The target is the type IV toxin-antitoxin system AbiEi family antitoxin domain-containing protein from Eggerthellaceae.

Target sequence: MTYYDDIFEVASDNFGLITTAQARELGIAKEELSKLQARGKLKRIGHGVYRIKHHVPSALDVYADAVALVGPEAYVFGHSVLTMLNLASVNPDTIAIGTPKRVRKSLPAHIEAVQRPSGDATTIYEGIPSMTVADAVLFCRGRIMPDRLGEALHDAAEQGLVTNRDFNEIAKELA

Starting minibinder sequence: MDKQFIKIYKELEEGKKKKGLVAYIYIKKLIDKGDFESAKILLELILEYMKESKNYSLVYRFYQLYKKAS

Predicted complex (target, then binder):
């Protein structure tokens, strides 16, 4: 079993991504990632984040990249949840990422990392860690026109992205 | 029962889970060869261990494997 085979198995189910932290878990030194990148087997996405060369592009790649660049506890946050899921189109030039950790690293300008309280509820949408749609709608109050936010909530309910209980409670708060 | 199965089982039972991606690769191989019973045993153990984990992507990947083994 080669290092590349293990990297490929991990990355192929993760938008083509492998991080130095993940490689270390597999017993693979970060220098091996640099060697694979120099040989054209990996593309460097950013600090400590690589993509396998033959990755099939996804519309979600930019969100997967942003989460990986911020860290293992990172998740799509706020308005970016709604944009990622095509529930609303707000501030398309930036991707908001929440994390419980203090972010000291330099990030690409389009990524806005926000430190959040430990224990915030999160979920997974299509393999992407994320704030729940219910919480994202509530977070966007006062940031998105109320009618637009109501439409996003209704669409989310039709897609099963919010429970009936959450829909009813949020609808009351938006009224 | 294969030596690697026993090793991973004991590590999970003892709470030594710092190699979650190693377990992931092995469980995926069990499923690929049709050994769903062995895969389910390990998946139930690691999912219980990880129920408070903030490594959301890895937890998700184990749930996807669990669906395949069910």
């Amino acid at each position: 079993m080669t290092y590349y085979d293990d990297i490929f198995e991990v990355a192929s189910d993760n938008f083509g991504l492998i991080t130095t932290a993940q490689a270390r878990e597999l017993g693979i030194a970060k220098e091996e990632l640099s060697k694979l990148q120099a040989r054209g087997k990996l593309k460097r996405i950013g600090h400590g984040v690589y993509r396998i060369k033959h990755h099939v592009p996804s519309a979600l790649d930019v969100y997967a990249d942003a989460v990986a660049l911020v860290g293992p506890e990172a998740y799509v946050f706020g308005h970016s949840v709604l944009t990622m899921l095509n529930l609303a189109s707000v501030n398309p030039d930036t991707i908001a990422i929440g994390t419980p950790k203090r972010v000291r690293k330099s990030l690409p300008a389009h990524i806005e990392a926000v430190q959040r309280p430990s224990g915030d509820a999160t979920t997974i949408y299509e393999g992407i860690p994320s704030m729940t749609v219910a919480d994202a709608v509530l977070f966007c109050r006062g940031r998105i026109m109320p009618d637009r936010l109501g439409e996003a909530l209704h669409d989310a309910a039709e897609q099963g992205l919010v429970t009936n209980r959450d829909f009813n409670e949020i609808a009351k708060e938006l009224a | 029962m294969d030596k690697q199965f026993i090793k991973i089982y004991k590590e999970l039972e003892e709470g030594k889970k710092k190699k979650g991606l190693v377990a992931y690769i092995y469980i995926k191989k069990l499923i690929d060869k049709g050994d769903f019973e062995s895969a389910k045993i390990l998946l139930e153990l690691i999912l219980e261990y990880m129920k408070e984990s903030k490594n959301y992507s890895l937890v998700y990947r184990f749930y996807q494997l669990y669906k395949k083994a069910s």

All structures and outcomes here are computed predictions, not experimental measurements.

## Variant 1: G20P/Y56L

Q: Binder G20, in helix 2, makes a backbone hydrogen bond to target E25. Binder Y56, in helix 4, rests against target T122 and P129. Would G20P/Y56L be a predicted gain or loss for binding?

A: A large gain, and both edits are carried forward. Binder P20 and K19 now lie against target E25, while binder L56 meets target T122 and I124. Proline may steady the start of helix 2, and leucine may suit the nonpolar isoleucine, but their contributions cannot be separated.

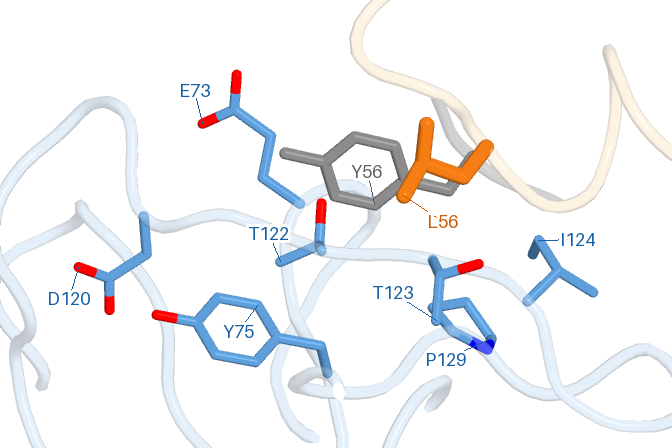
Y56L near target T122, I124 and P129, with the old side chain gray, the new one orange and target residues blue. In every panel, a dashed line is a polar contact in that particular model; the discussion ignores those that don't recur across predictions.

## Variant 2: K19I/L56K

Q: Binder loop residue K19 touches target E25, and binder L56 touches target T122 and I124. Is K19I/L56K predicted to be beneficial, detrimental or neutral?

A: Detrimental, so neither edit is kept. Binder I19 only grazes target E25, and binder K56 hydrogen-bonds to the backbone of target T122 while still touching I124. Binder I25 reaches target E9, but binder P20 and K54 lose target E25 and E73, respectively. Removing a positive charge beside a glutamate, or adding one beside an isoleucine, may explain the loss.

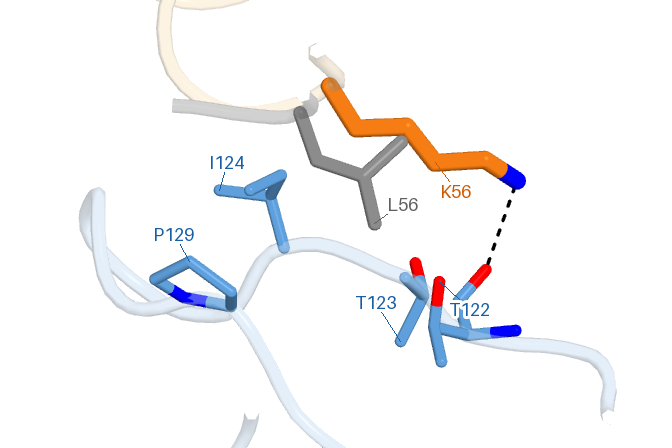
L56K beside target T122, T123, I124 and P129.

## Variant 3: P20K/I25D

Q: In binder helix 2, P20 touches target E25, and I25 sits against target D6, V10 and L26. Would P20K/I25D be expected to bind better or worse than the best design so far?

A: Far worse, and it is discarded. The binder cannot be placed reliably, so its new contacts are unknown. Aspartate probably fits poorly on a nonpolar patch edged by acids, and losing the proline may also matter.

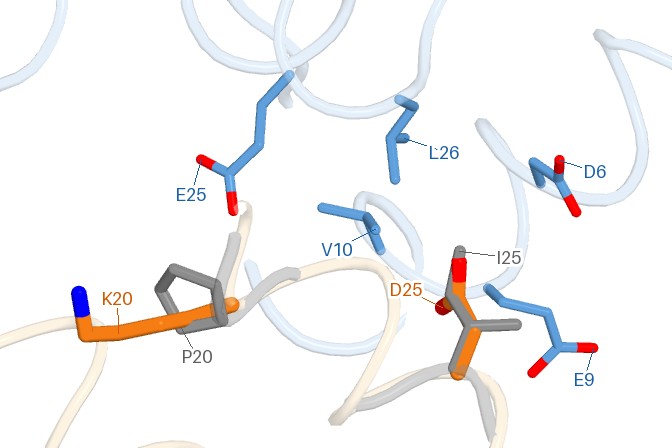
P20K/I25D laid onto the earlier design's pose, near target D6, V10, E25 and L26.

## Variant 4: P20N/L21S

Q: Binder P20 touches target E25. Binder L21 nestles among target V10, Q22, E25 and L26, with a backbone hydrogen bond to E25. Which is predicted to bind more tightly, P20N/L21S or the best design so far?

A: The best design so far, by a wide margin. No dependable arrangement emerges for the variant. Two polar replacements may leave the start of helix 2 less rigid and harder to bury.

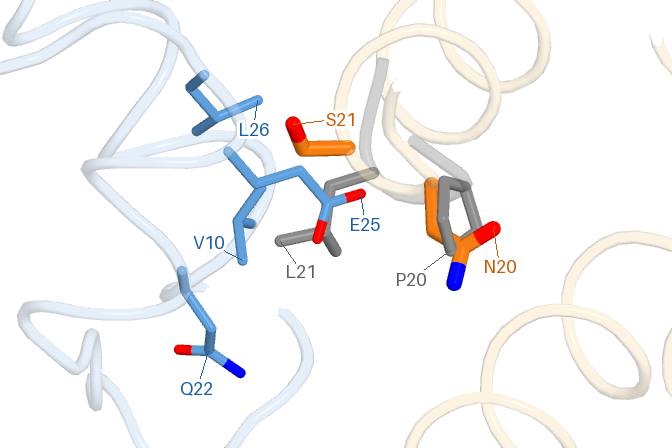
P20N/L21S laid onto the earlier design's pose, near target V10, Q22, E25 and L26.

## Variant 5: L21M/S57R

Q: Binder L21 contacts target V10, Q22, E25 and L26, while binder S57, in helix 4, touches target P129. Is the predicted effect of L21M/S57R on affinity positive, negative or null?

A: Strongly negative, so both edits are dropped. Binder M21 loses only target Q22, and binder R57 still touches target P129. Binder K28 even adds contacts with target E9 and S12, and binder K29 forms a salt bridge with target D6. These contacts do not explain so large a loss.

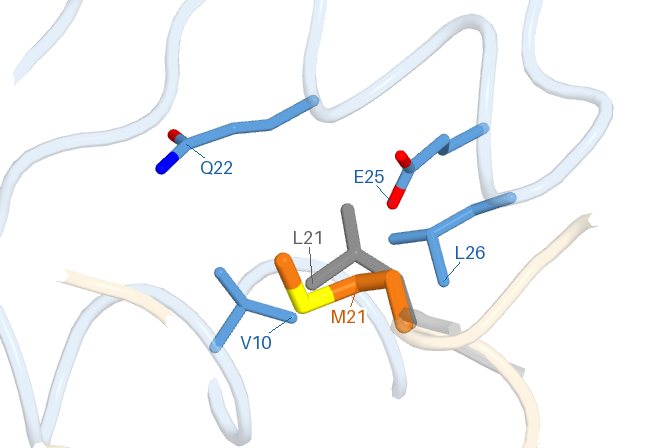
L21M among target V10, Q22, E25 and L26.

## Variant 6: R61M/Y63K

Q: In binder helix 4, R61 touches target N14, and Y63 has no lasting target contact. What is the predicted effect of R61M/Y63K on binding?

A: Strongly positive, and both edits are kept. Binder M61 lies against target V10 as well as N14, binder K28 settles against target E9, and binder K63 finds no steady partner. Uncharged methionine plausibly covers the nonpolar valine better than arginine does, although an indirect contribution from Y63K remains possible.

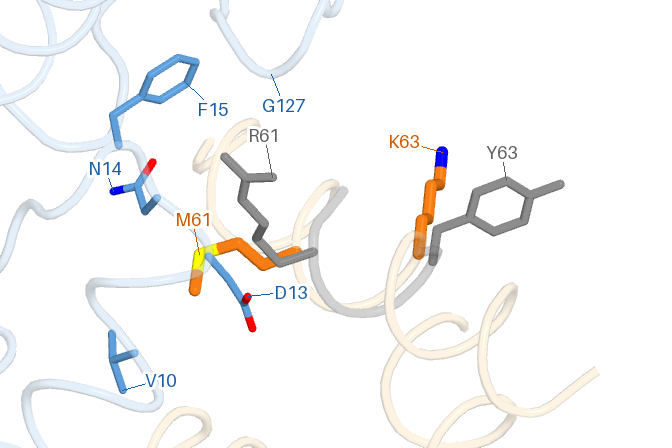
R61M/Y63K with target V10, D13, N14, F15 and G127.

## Variant 7: K17F/D32R

Q: Binder loop residue K17 makes no regular target contact. Binder D32, in helix 2, sits near the like charge of target E9. Would K17F/D32R be a predicted gain or loss for binding?

A: A gain, and both edits are carried forward. Binder R32 forms a salt bridge with target E9, which binder I25 now touches too. Binder F17 does not engage the target. Turning repulsion into attraction is the likeliest explanation, though D32R is not tested alone.

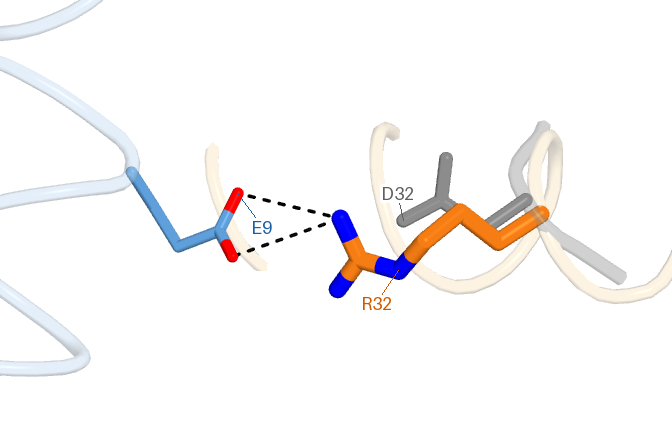
D32R beside target E9.

## Variant 8: V22A/M61R

Q: Binder V22, in helix 2, only brushes target E25 and L26, while binder M61 covers target V10 and N14. Which prediction fits V22A/M61R: beneficial, detrimental or neutral?

A: Detrimental, so neither edit stays. Binder A22 remains peripheral. Binder R61 hydrogen-bonds to the backbone of target V10, forms a salt bridge with D13 and touches N14, but no longer covers the valine. Binder K28 also fits less closely against target E9. The new polar bonds apparently fail to repay the lost packing, though V22A may contribute.

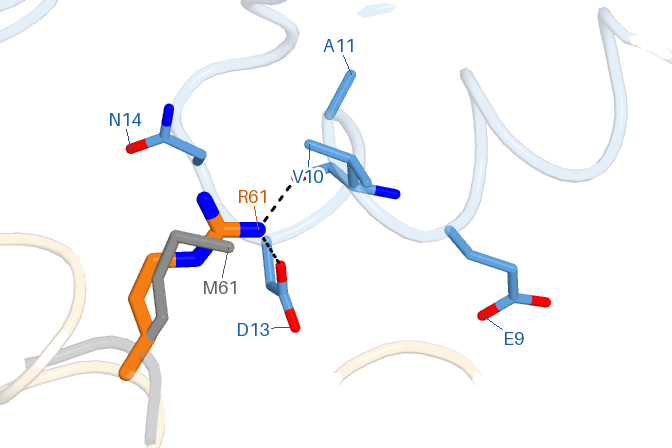
M61R near target V10, D13 and N14.

## Variant 9: P20K/N55I

Q: Binder P20 touches target E25, and binder loop residue N55 touches target P72. Would P20K/N55I be expected to bind better or worse than the best design so far?

A: Far worse, and it is set aside. Binder K20 makes a backbone hydrogen bond to target E25, while binder I55 has no stable contact. The binder shifts: its S53 reaches target I124, its K54 leaves target E73, and its L56 leaves target T122 and T123. Each variant replacing binder P20 fares much worse, suggesting that proline helps set the pose, although each carries a second edit.

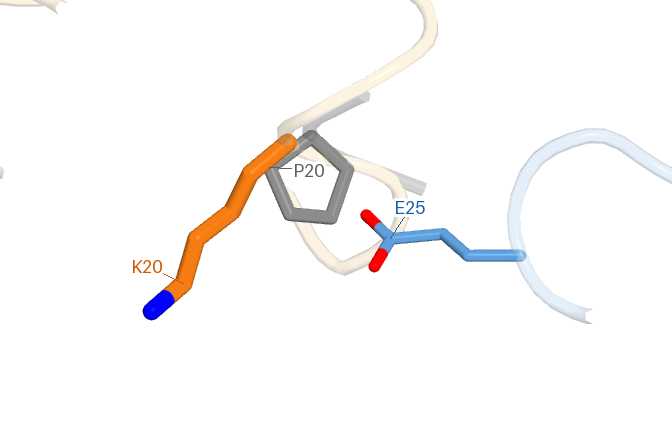
P20K beside target E25.

## Variant 10: L21A/L56A

Q: Binder L21 contacts target V10, Q22, E25 and L26, and binder L56 spans target T122, T123, I124 and P129. Which is predicted to bind more tightly, L21A/L56A or the best design so far?

A: Neither; they look about equivalent, and the leucines stay. Binder A21 retains target E25 and L26 and the backbone hydrogen bond, while binder A56 retains target I124 and P129. Binder V22 and Y24 gain contact with target L26 and V10, respectively, which may compensate for the smaller side chains.

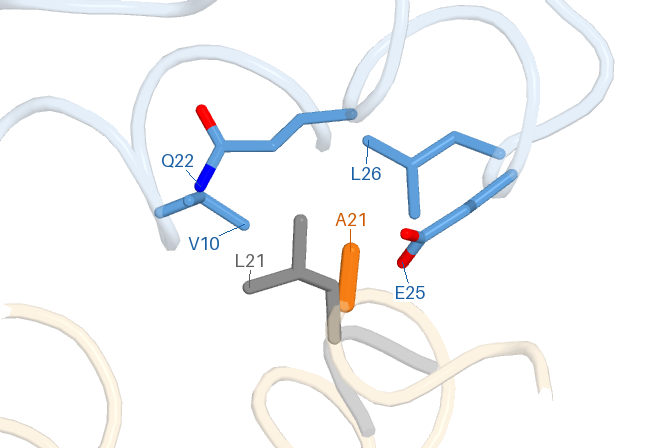
L21A among target V10, Q22, E25 and L26.

## Variant 11: Y9K/S70N

Q: Neither binder Y9, in helix 1, nor binder S70, at the chain's end, consistently touches the target. Is the predicted effect of Y9K/S70N on affinity positive, negative or null?

A: Essentially null, and the edits are not kept. Both replacements also stay off the interface, which probably explains the tolerance.

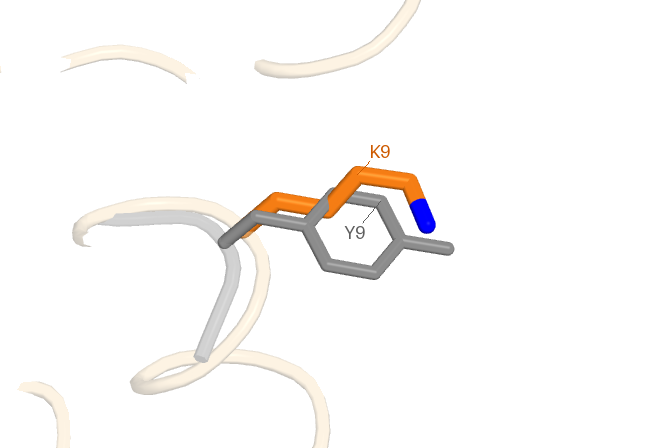
Y9K, with no target residue close enough to draw.

## Variant 12: L21V/K28R

Q: Binder L21 contacts target V10, Q22, E25 and L26. Binder K28, in helix 2, forms salt bridges with target E9 and D13, also resting against E9 and hydrogen-bonding to its backbone. What is the predicted effect of L21V/K28R on binding?

A: Negative. Both edits are dropped, although both new residues preserve the old contacts and binder R28 adds a hydrogen bond to target S12. Binder V22 engages target E25, and binder Y24 trades packing against target D13 for V10. The contacts give no clear cause, though valine's branching near the backbone may suit the helix less well than leucine or alanine.

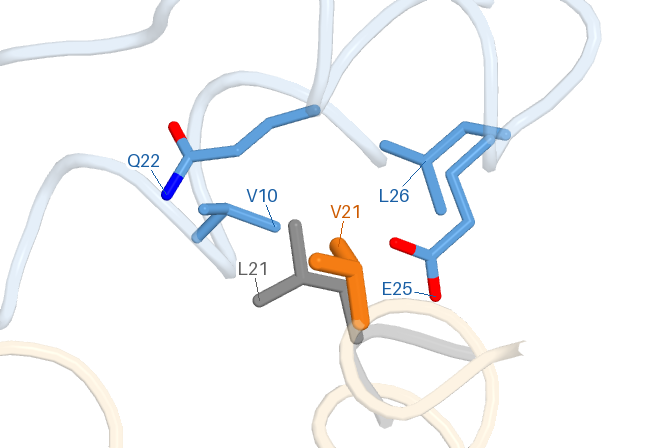
L21V among target V10, Q22, E25 and L26.

## Variant 13: I25H/K54S

Q: Binder I25 lies against target D6, E9, V10 and L26. Binder loop residue K54 touches target E73 and hydrogen-bonds to the backbone of target S118. Would I25H/K54S be a predicted gain or loss for binding?

A: A loss, so neither edit is kept. Binder H25 hydrogen-bonds to target D6 and still touches E9, but leaves V10 and L26. Binder S54 retains only target E73. Binder Y24 reaches target V10, while binder K28 loosens against target E9. Either the lost nonpolar contacts or the lost backbone bond could be responsible.

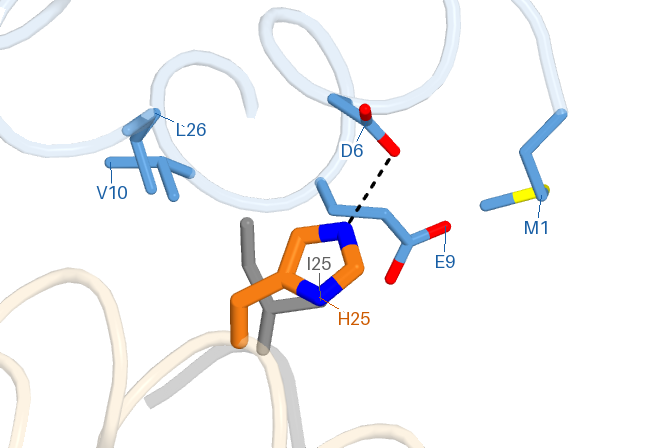
I25H near target D6, E9, V10 and L26.

## Variant 14: L56Y/M61R

Q: Binder L56 spans target T122, T123, I124 and P129, and binder M61 covers target V10 and N14. Is L56Y/M61R predicted to be beneficial, detrimental or neutral?

A: Detrimental, and it is discarded. Binder Y56 gains target E73 but loses T123 and I124. Binder R61 merely skims target D13, and binder K28 fits less snugly against target E9. As in variant 8, arginine gives up packing against target V10, a plausible cause, though the tyrosine may share responsibility.

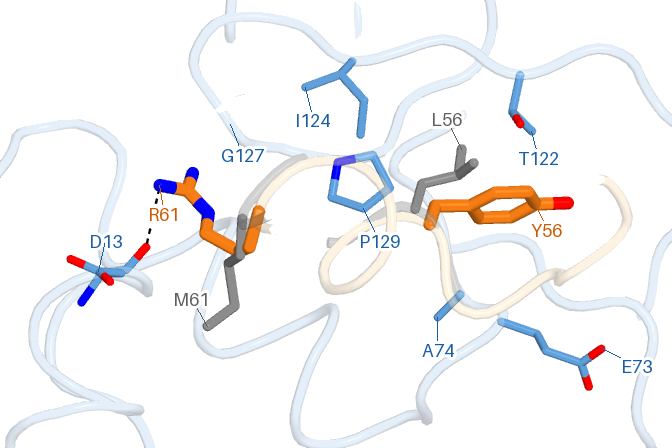
L56Y/M61R near target D13, E73, T122, I124 and P129.

## Variant 15: Y24R/N55Q

Q: Binder Y24, in helix 2, leans on and hydrogen-bonds to target D13, while binder N55 touches target P72. Would Y24R/N55Q be expected to bind better or worse than the best design so far?

A: Worse, so both edits are dropped. Binder R24 forms a salt bridge with target D13 and hydrogen-bonds to the backbone of target E9. Binder Q55 keeps target P72, and binder V22 gains a backbone bond to target E25. However, binder L21 loses target L26, and binder M61 loses target V10. Added polar bonds again seem to come at the expense of nonpolar packing.

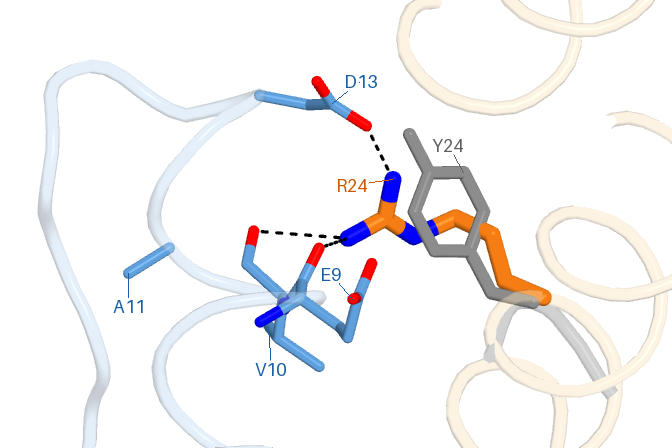
Y24R near target E9, V10, A11 and D13.

## Variant 16: Y9K/F17L

Q: Binder Y9 and F17 both lack persistent target contacts. Which is predicted to bind more tightly, Y9K/F17L or the best design so far?

A: Neither; they come out about the same, and the edits are not adopted. Both new residues stay off the interface, although binder P20 loses touch with target E25. Phenylalanine appears dispensable, which fits D32R driving the gain in variant 7.

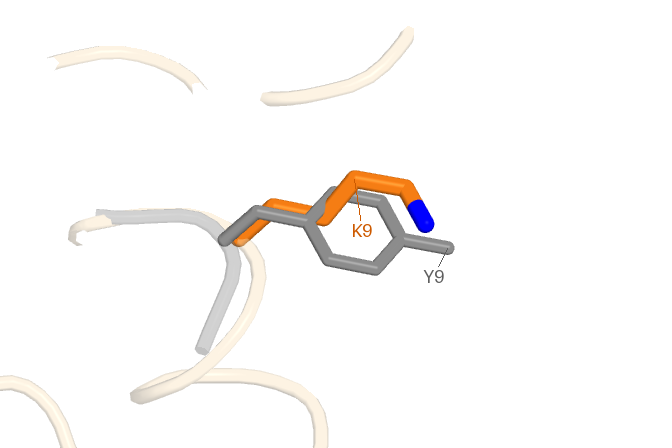
Y9K, with no target residue near enough to show.

## What the predictions favor

The best design overall is variant 7, which carries K17F/G20P/D32R/Y56L/R61M/Y63K. It is predicted to bind far better than the start, with a confidently modelled interface.

Final sequence: MDKQFIKIYKELEEGKFKKPLVAYIYIKKLIRKGDFESAKILLELILEYMKESKNLSLVYMFKQLYKKAS

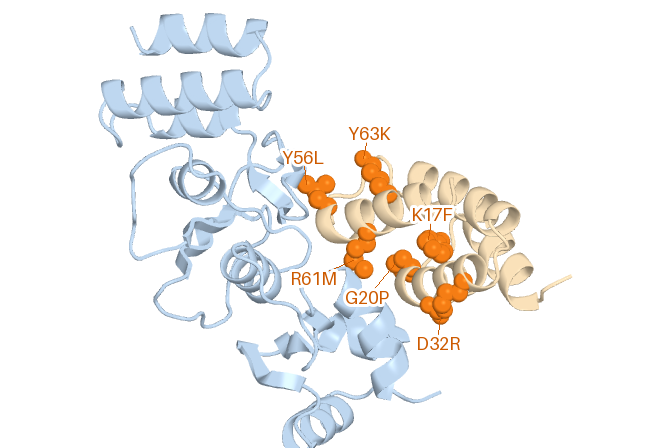
The final complex, with the target pale blue, the binder pale orange and side chains that differ from the start as orange spheres.

Because the edits come in pairs, preferences at single positions are inferences. On binder helix 2, the predictions favor proline at 20 beside target E25, leucine at 21 and isoleucine at 25 over target V10 and L26, and tyrosine at 24 against target D13. They also favor positive charges at binder 28 and 32, facing the acidic edge formed by target E9 and D13.

On binder helix 4, they favor methionine at 61 against target V10 and an aliphatic residue at 56 against target I124, which binder Y60 also touches. Binder K54 and N55 add loop contacts with target E73, S118 and P72. Alanines at binder 21 and 56 are tolerated together, as are the replacements tried at 9, 17 and 70.

The predictions disfavor replacing binder P20, putting polar residues at 25, leaving an acid at 32, or placing a positive charge at 24, 56, 57 or 61. Charge pairing appears to help this interface only where it leaves the nonpolar packing intact.